# Side-chain swaps in a minibinder against acetoacetate decarboxylase

Target, acetoacetate decarboxylase from Mycobacteriales (possibly one domain of it): MAVFLRKMLGIGKLPDDMRAQVESEGVLHLAEFVPVTYRFSGNIPGKVAKSNISSYVGALALTSERVLGTLSTVPNKAGRTVDHRWDAPPGTMVHGTLDESGLTLHVPDISVVDPGFSGSLKLHYKEPLPADLLMRIPQRTFTFDVPAKFVYSVCGVPAH

Starting binder, 65 residues: DEEDEELESLFHKNPVAWAFFARRLEALEAAGGGSAAEIKRAMKESIKQFRRYRRENFPDDPDAQ

The two are predicted to dock like this:
């Protein structure tokens, strides 16, 4: 039991360097151990699925300066799925939505990320967000761009 | 023991079940740490919560029924 608990402790926590940054910016909301649903349909190198559905765990931070989301699949390793400054110019690839059900990151057409990809990808950080918190953030919808490695990582395909 | 190994395997395979348990562990730790009985109860409640989560979010999954 004790050895098992130590192995698992980091899963779902915000990494220390990201936590320090988030805290320096003025935290509006920080949640760790957040369930993240994943949905993929399509074709990428190394994975073909009509409907691939899974759950991950991550952390979600809303600050005066940005929204930051992470995805943890193994102890002591977490990658950013979103790191969007409110003052960043809009992208064209990923559509982010913040509402009372949490954060949704949606790529309706993943071929915009890489012409060898097809299909769609969705992540939903299931973190309830009160309406008064939502009123305090600059945006509830936003767009940003991602590299091809984002799609591979979220879909659990080894690096290409 | 064997029950503990099964519970550990469940959490290893299902990160969301771990997430529910980790939240309960943080609450117990904040209150001065949990007894073995309190930790075991937190594990069982986390598994109940995970089964509900799976039913609500993946209703077509045969394991959720």
């Amino acid at each position: 039991m004790a050895v098992f608990l130590r192995k698992m402790l980091g899963i779902g926590k915000l990494p220390d360097d990201m936590r320090a940054q988030v805290e320096s910016e003025g935290v509006l909301h920080l949640a760790e151990f957040v369930p993240v649903t994943y949905r993929f349909s399509g074709n990428i190198p190394g994975k073909v699925a009509k409907s691939n559905i899974s759950s991950y765990v991550g952390a979600l931070a809303l600050t005066s300066e940005r929204v930051l989301g992470t995805l943890s699949t193994v102890p002591n390793k977490a990658g950013r799925t979103v790191d969007h400054r409110w003052d960043a110019p809009p992208g064209t690839m990923v559509h982010g939505t913040l509402d009372e059900s949490g954060l949704t990151l949606h790529v309706p057409d993943i071929s915009v990320v890489d012409p060898g990809f097809s299909g769609s990808l969705k992540l939903h950080y299931k973190e309830p967000l009160p309406a008064d918190l939502l009123m305090r953030i600059p945006q509830r919808t936003f767009t940003f761009d991602v590299p091809a490695k984002f799609v591979y990582s979220v879909c659990g395909v080894p690096a290409h | 023991d064997e029950e503990d190994e099964e519970l550990e395997s469940l959490f290893h395979k299902n990160p969301v079940a771990w997430a529910f348990f980790a939240r309960r562990l943080e609450a117990l730790e904040a209150a001065g740490g949990g007894s073995a009985a309190e930790i075991k109860r937190a594990m069982k409640e986390s598994i109940k919560q995970f089964r509900r989560y799976r039913r609500e979010n993946f209703p077509d999954d045969p394991d959720a029924q």

The site has a hydrophobic, largely helical stretch near the target's N-terminus (Met1, Phe4, Leu5, Met8, Ile11) and a neighbouring surface of strands and loops (Phe33, Pro35, Ser55, Val57, Lys126). The binder's first helix meets the N-terminal stretch, while its second and third helices reach both areas.

All structures here are models, and the effect of each change on binding is calculated, not measured. Each round starts from the best design so far, and its swaps are carried forward only if they improve on that design.

## 1. R23V

Binder Arg23, in helix 2, lies against target Phe33 and hydrogen-bonds to its backbone. Swapping it for valine is predicted to be harmful. The variant has no reliable placement on the target, but a likely reason is that valine's short side chain cannot make the hydrogen bond.

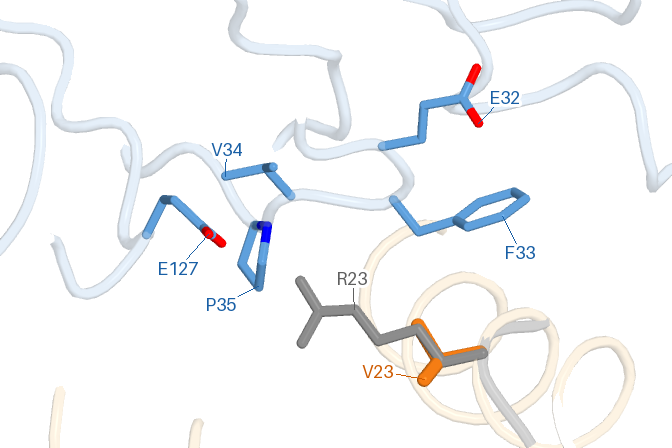
R23V near target Glu32, Phe33 and Glu127, with the old side chain gray, the new one orange and target residues blue. Each close-up shows one of several predicted models, with close polar atoms joined by dashes; the discussion ignores those that don't recur across predictions.

## 2. W18Y

Tyrosine replaces binder Trp18, a helix 2 residue that touches target Met8 and Ile11 and hydrogen-bonds to the Ile11 backbone. Predicted binding is greatly reduced. The new contacts are uncertain, but tyrosine probably cannot reproduce the indole's broad surface and the position of its hydrogen-bond donor.

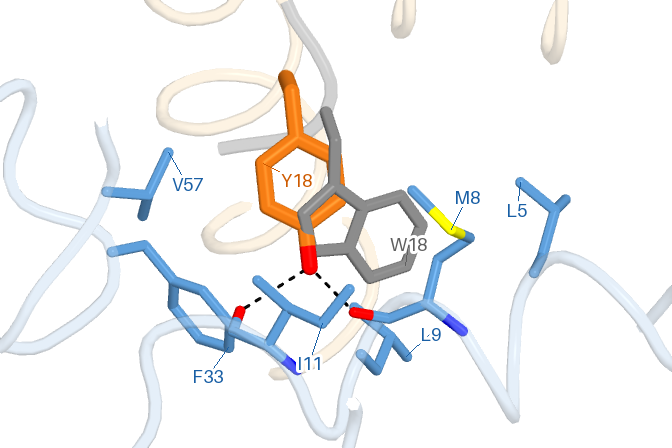
W18Y with target Met8, Leu9, Ile11 and Phe33.

## 3. F11W

Binder Phe11, in helix 1, rests on target Phe4. With tryptophan there, the design is a poorer predicted binder. No dependable bound structure emerges, though the larger ring may fit badly against the target helix.

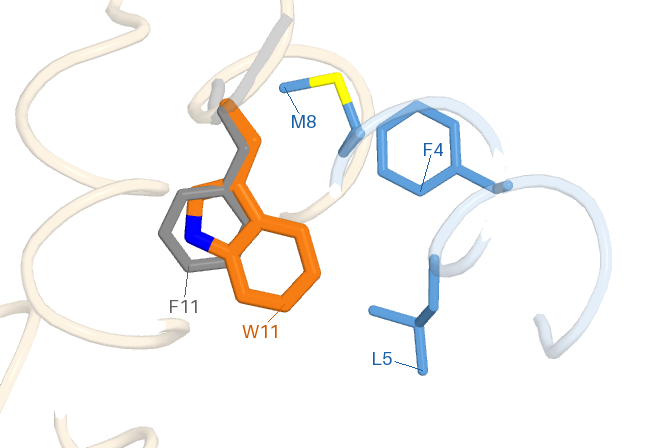
F11W beside target Phe4, Leu5 and Met8.

## 4. A22L+N57E

Binder Ala22, in helix 2, touches target Phe33, while Asn57, in helix 3, contacts and hydrogen-bonds to target Lys126. Changing them to leucine and glutamate is predicted to be very harmful, and the binding geometry becomes unclear. Leucine might crowd Phe33, or glutamate might miss asparagine's hydrogen bond despite a charge that suits lysine. This round cannot separate the two.

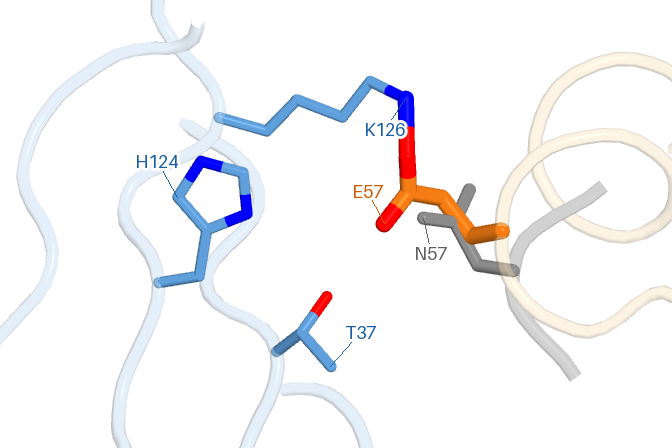
N57E with target Thr37, His124 and Lys126.

## 5. E8W

Binder Glu8, in helix 1, hydrogen-bonds to the backbone of target Met1 and leans on Phe4. Swapping in tryptophan reduces predicted binding. The ring touches target Met1, Phe4 and Leu5, but the hydrogen bond is gone, and the added hydrophobic contact apparently does not repay that loss.

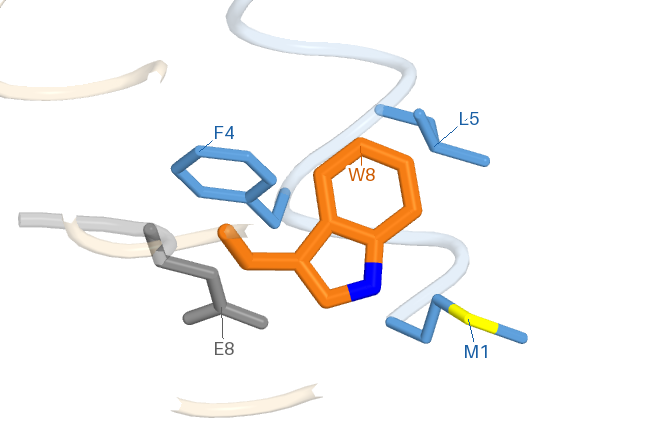
E8W beside target Met1, Phe4 and Leu5.

## 6. R23I+E26M

These helix 2 swaps replace two binder residues that touch target Phe33. Arg23 also bonds to its backbone, while Glu26 forms a salt bridge with target Lys13 and sits near the like charge of target Glu32. The variant is a much poorer predicted binder, with no trustworthy pose. Losing both polar links may outweigh any relief of repulsion, though neither swap can be blamed alone.

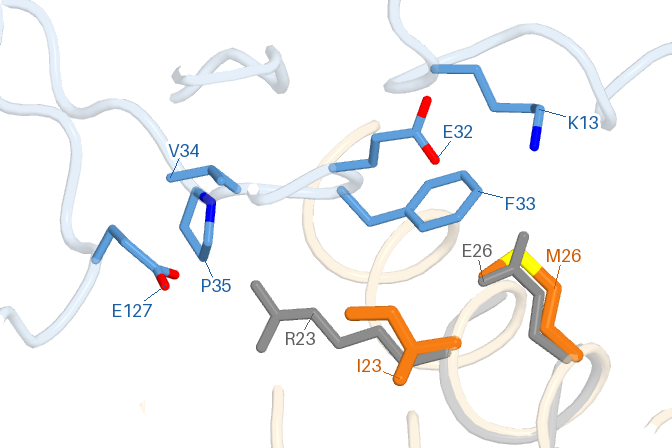
R23I+E26M laid onto the earlier design's pose, with target Lys13, Glu32 and Phe33.

## 7. H12K

Lysine replaces binder His12, which only grazes target Met8 from helix 1. Predicted binding is essentially unchanged, and the swap is not kept. Lys12 is just as peripheral. Elsewhere, binder Leu7 and Phe11 gain contact with target Phe4 and Met8 respectively, while binder Glu8 loses its hydrogen bond and binder Phe58 leaves target Ser55. These shifts may roughly cancel.

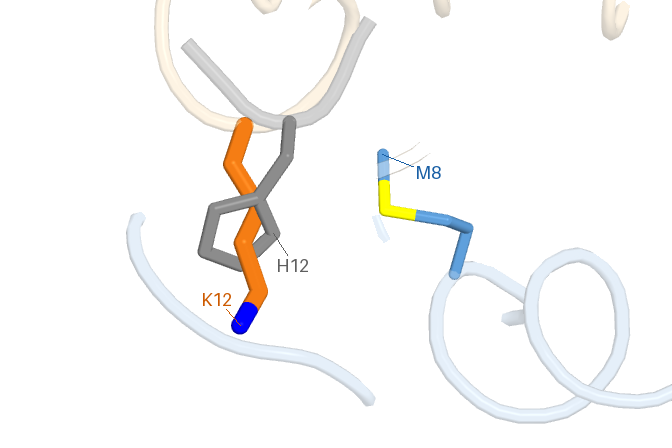
H12K next to target Met8.

## 8. Y53L

Binder Tyr53, in helix 3, contacts target Pro35, Ser55 and Lys126 and hydrogen-bonds to Ser55. Leucine in its place is predicted to be harmful. Its contacts cannot be read with confidence, but a smaller, branched side chain probably covers this strand surface less well than an aromatic ring.

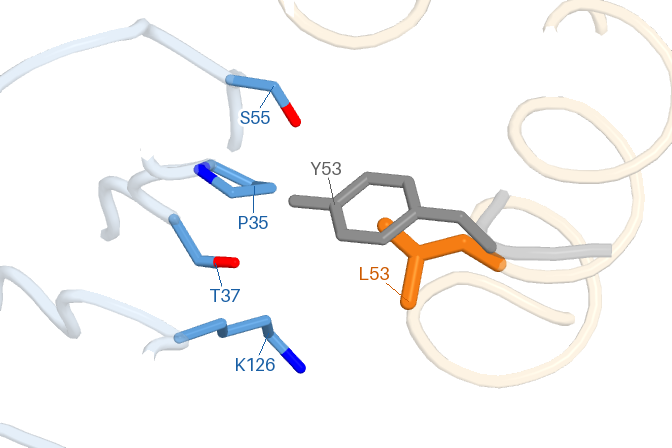
Y53L with target Pro35, Thr37, Ser55 and Lys126.

## 9. F21D

Aspartate replaces binder Phe21, which lies against target Leu5 from helix 2. Predicted binding is sharply reduced, and the modelled complex is unreliable. A charge in these hydrophobic surroundings is probably costly to bury, and aspartate may also weaken the helix.

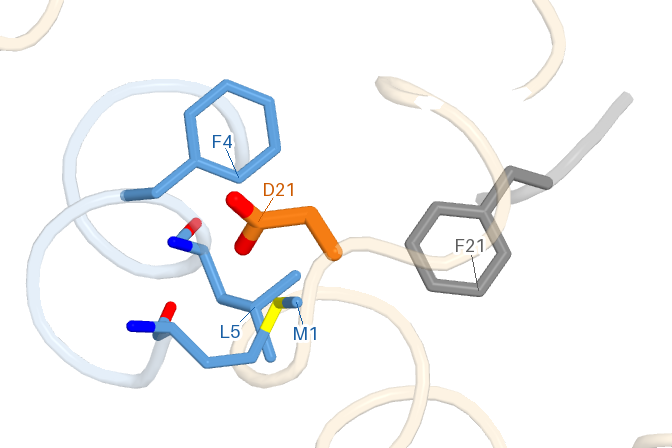
F21D laid onto the earlier design's pose, with target Met1, Phe4 and Leu5.

## 10. E8G+F11D

Binder Glu8 and Phe11 both touch target Phe4, and Glu8 bonds to the target's Met1 backbone. With glycine and aspartate in their places, the design is a far poorer predicted binder and has no clear docking position. Lost packing, the missing hydrogen bond and a less stable helix 1 could all contribute.

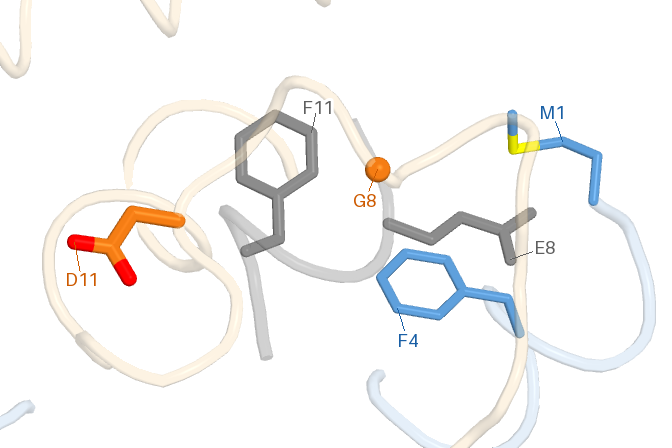
E8G+F11D laid onto the earlier design's pose, with target Met1 and Phe4.

## 11. F21L

Leucine replaces binder Phe21, the helix 2 partner of target Leu5. Predicted binding is improved, making this the best design so far. Leu21 has no consistent target contact, and the salt bridge from binder Glu26 to target Lys13 disappears, so the contacts do not explain the gain. Unlike aspartate, leucine is hydrophobic and favors helices, so it may support the binder's own fold.

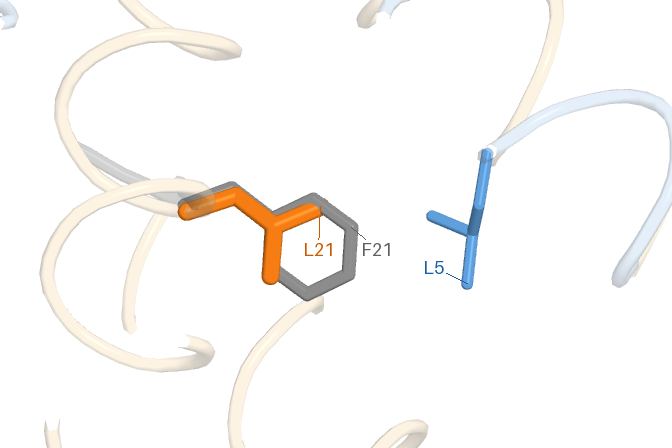
F21L beside target Leu5.

## 12. E8I

In the design carrying F21L, binder Glu8 still bonds to the backbone of target Met1 and touches Phe4. Isoleucine here is predicted to be harmful. It contacts both residues without the hydrogen bond, which is the likely cost. Binder Glu26 regains its salt bridge to target Lys13, but that does not rescue the variant.

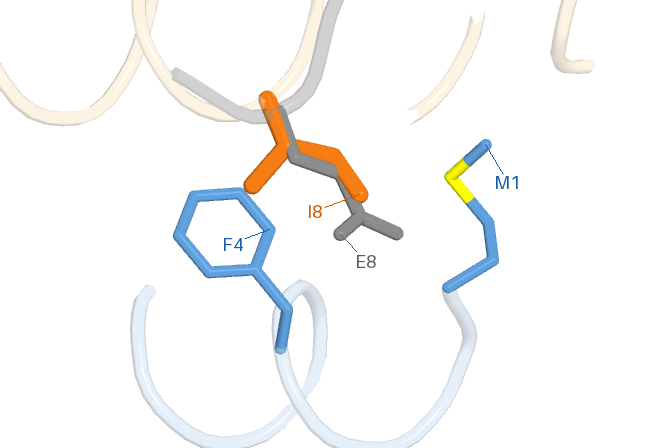
E8I with target Met1 and Phe4.

## 13. E8L

The same binder glutamate, bonded to target Met1 and resting on Phe4, now becomes leucine. The result is a poorer predicted binder. Leu8 touches both residues, binder His12 reaches target Phe4, and the salt bridge to target Lys13 returns. Since leucine suits helices well, the lost polar bond looks like the weakness shared by the hydrophobic swaps here.

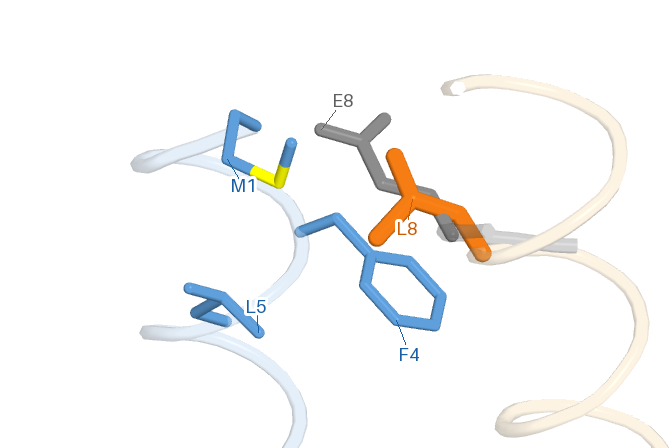
E8L with target Met1, Phe4 and Leu5.

## 14. W18F

Phenylalanine replaces binder Trp18, which sits on target Met8 and Ile11 and bonds to the Ile11 backbone. Predicted binding is reduced. Phe18 touches target Met8 and Leu9 but loses both interactions with Ile11. Together with W18Y, this suggests that the position needs the indole's particular shape and NH group.

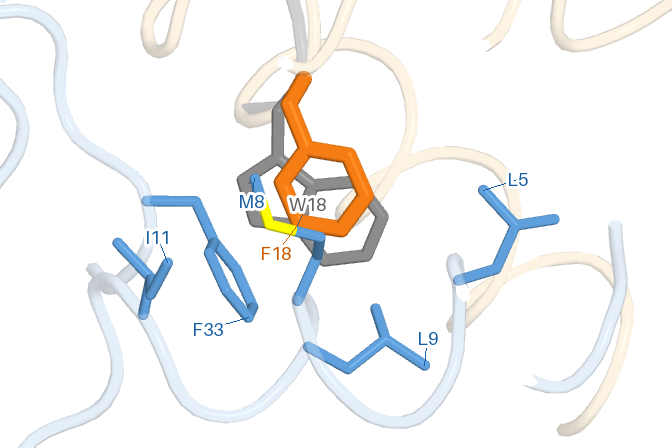
W18F among target Met8, Leu9, Ile11 and Phe33.

## 15. L10Y+H12V

Both swaps fall in binder helix 1, where Leu10 has no lasting target contact and His12 brushes target Phe4 and Met8. The pair is predicted to be helpful and joins F21L in the best design so far. Tyr10 likewise lacks a stable contact, and Val12 only skims target Phe4, Lys7 and Met8. The contacts offer little explanation, and neither swap can be credited alone.

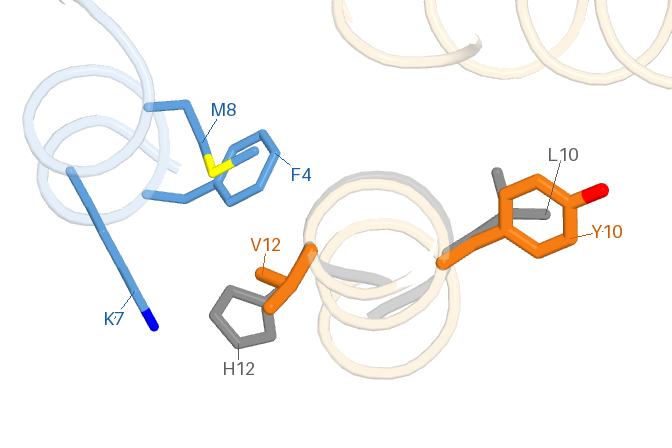
L10Y+H12V with target Phe4, Lys7 and Met8.

## 16. Y53W

Binder Tyr53 now touches target Pro35 and hydrogen-bonds to Ser55. Tryptophan in its place gives a better predicted binder, and the swap is kept. Trp53 gives up the hydrogen bond but spreads across target Pro35, Thr37 and Ser55. Binder Asp4 and Ile39 also gain contact with target Met1 and Leu5 respectively. Given leucine's result, broad aromatic coverage seems to matter more here than the bond to serine.

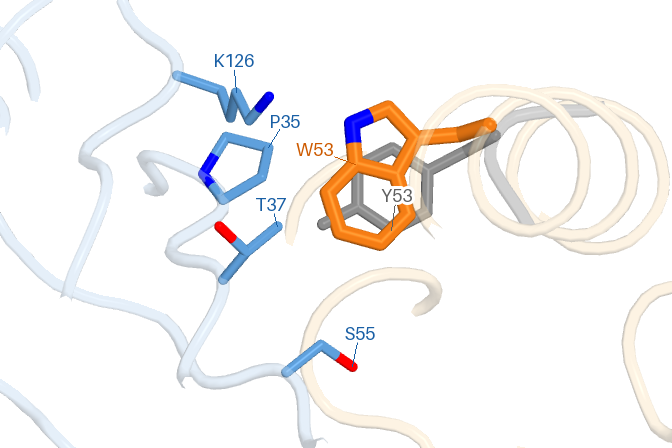
Y53W with target Pro35, Thr37, Ser55 and Lys126.

## The resulting design

The best design overall carries L10Y+H12V+F21L+Y53W. It is a far better predicted binder than the start, and its interface is modelled with confidence.

Final sequence: DEEDEELESYFVKNPVAWAFLARRLEALEAAGGGSAAEIKRAMKESIKQFRRWRRENFPDDPDAQ

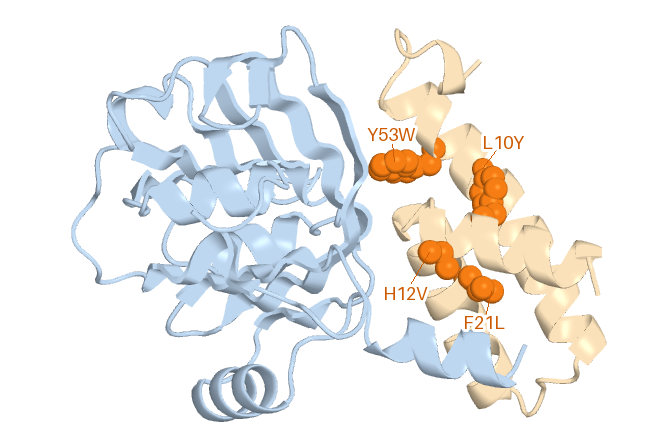
The whole final complex, with the target pale blue, the binder pale orange and side chains that differ from the start as orange spheres.

## What this target wants from a binder

The predictions favor hydrophobic packing combined with hydrogen bonds to the target's backbone. Along the N-terminal stretch, binder Glu8 bonds to target Met1, binder Phe11 meets target Phe4, and binder Trp18 covers target Met8, Leu9 and Ile11 while bonding to the backbone there.

On the strands and loops, binder Ala19, Ala22 and Arg23 gather around target Phe33. In the final model the arginine also bonds to the backbone of target Glu32 and Phe33 and forms a salt bridge with target Glu127. Binder position 53 does best with a large aromatic over target Pro35, Thr37 and Ser55, while binder Asn57 hydrogen-bonds to target Lys126. At binder position 21, leucine is preferred despite making no steady target contact, and Tyr10 and Val12 are favored as a pair.

The predictions argue against trading binder Glu8 or Arg23 for hydrophobic residues, shrinking the aromatics at 18 or 53, enlarging Phe11 to tryptophan, or placing aspartate at 21.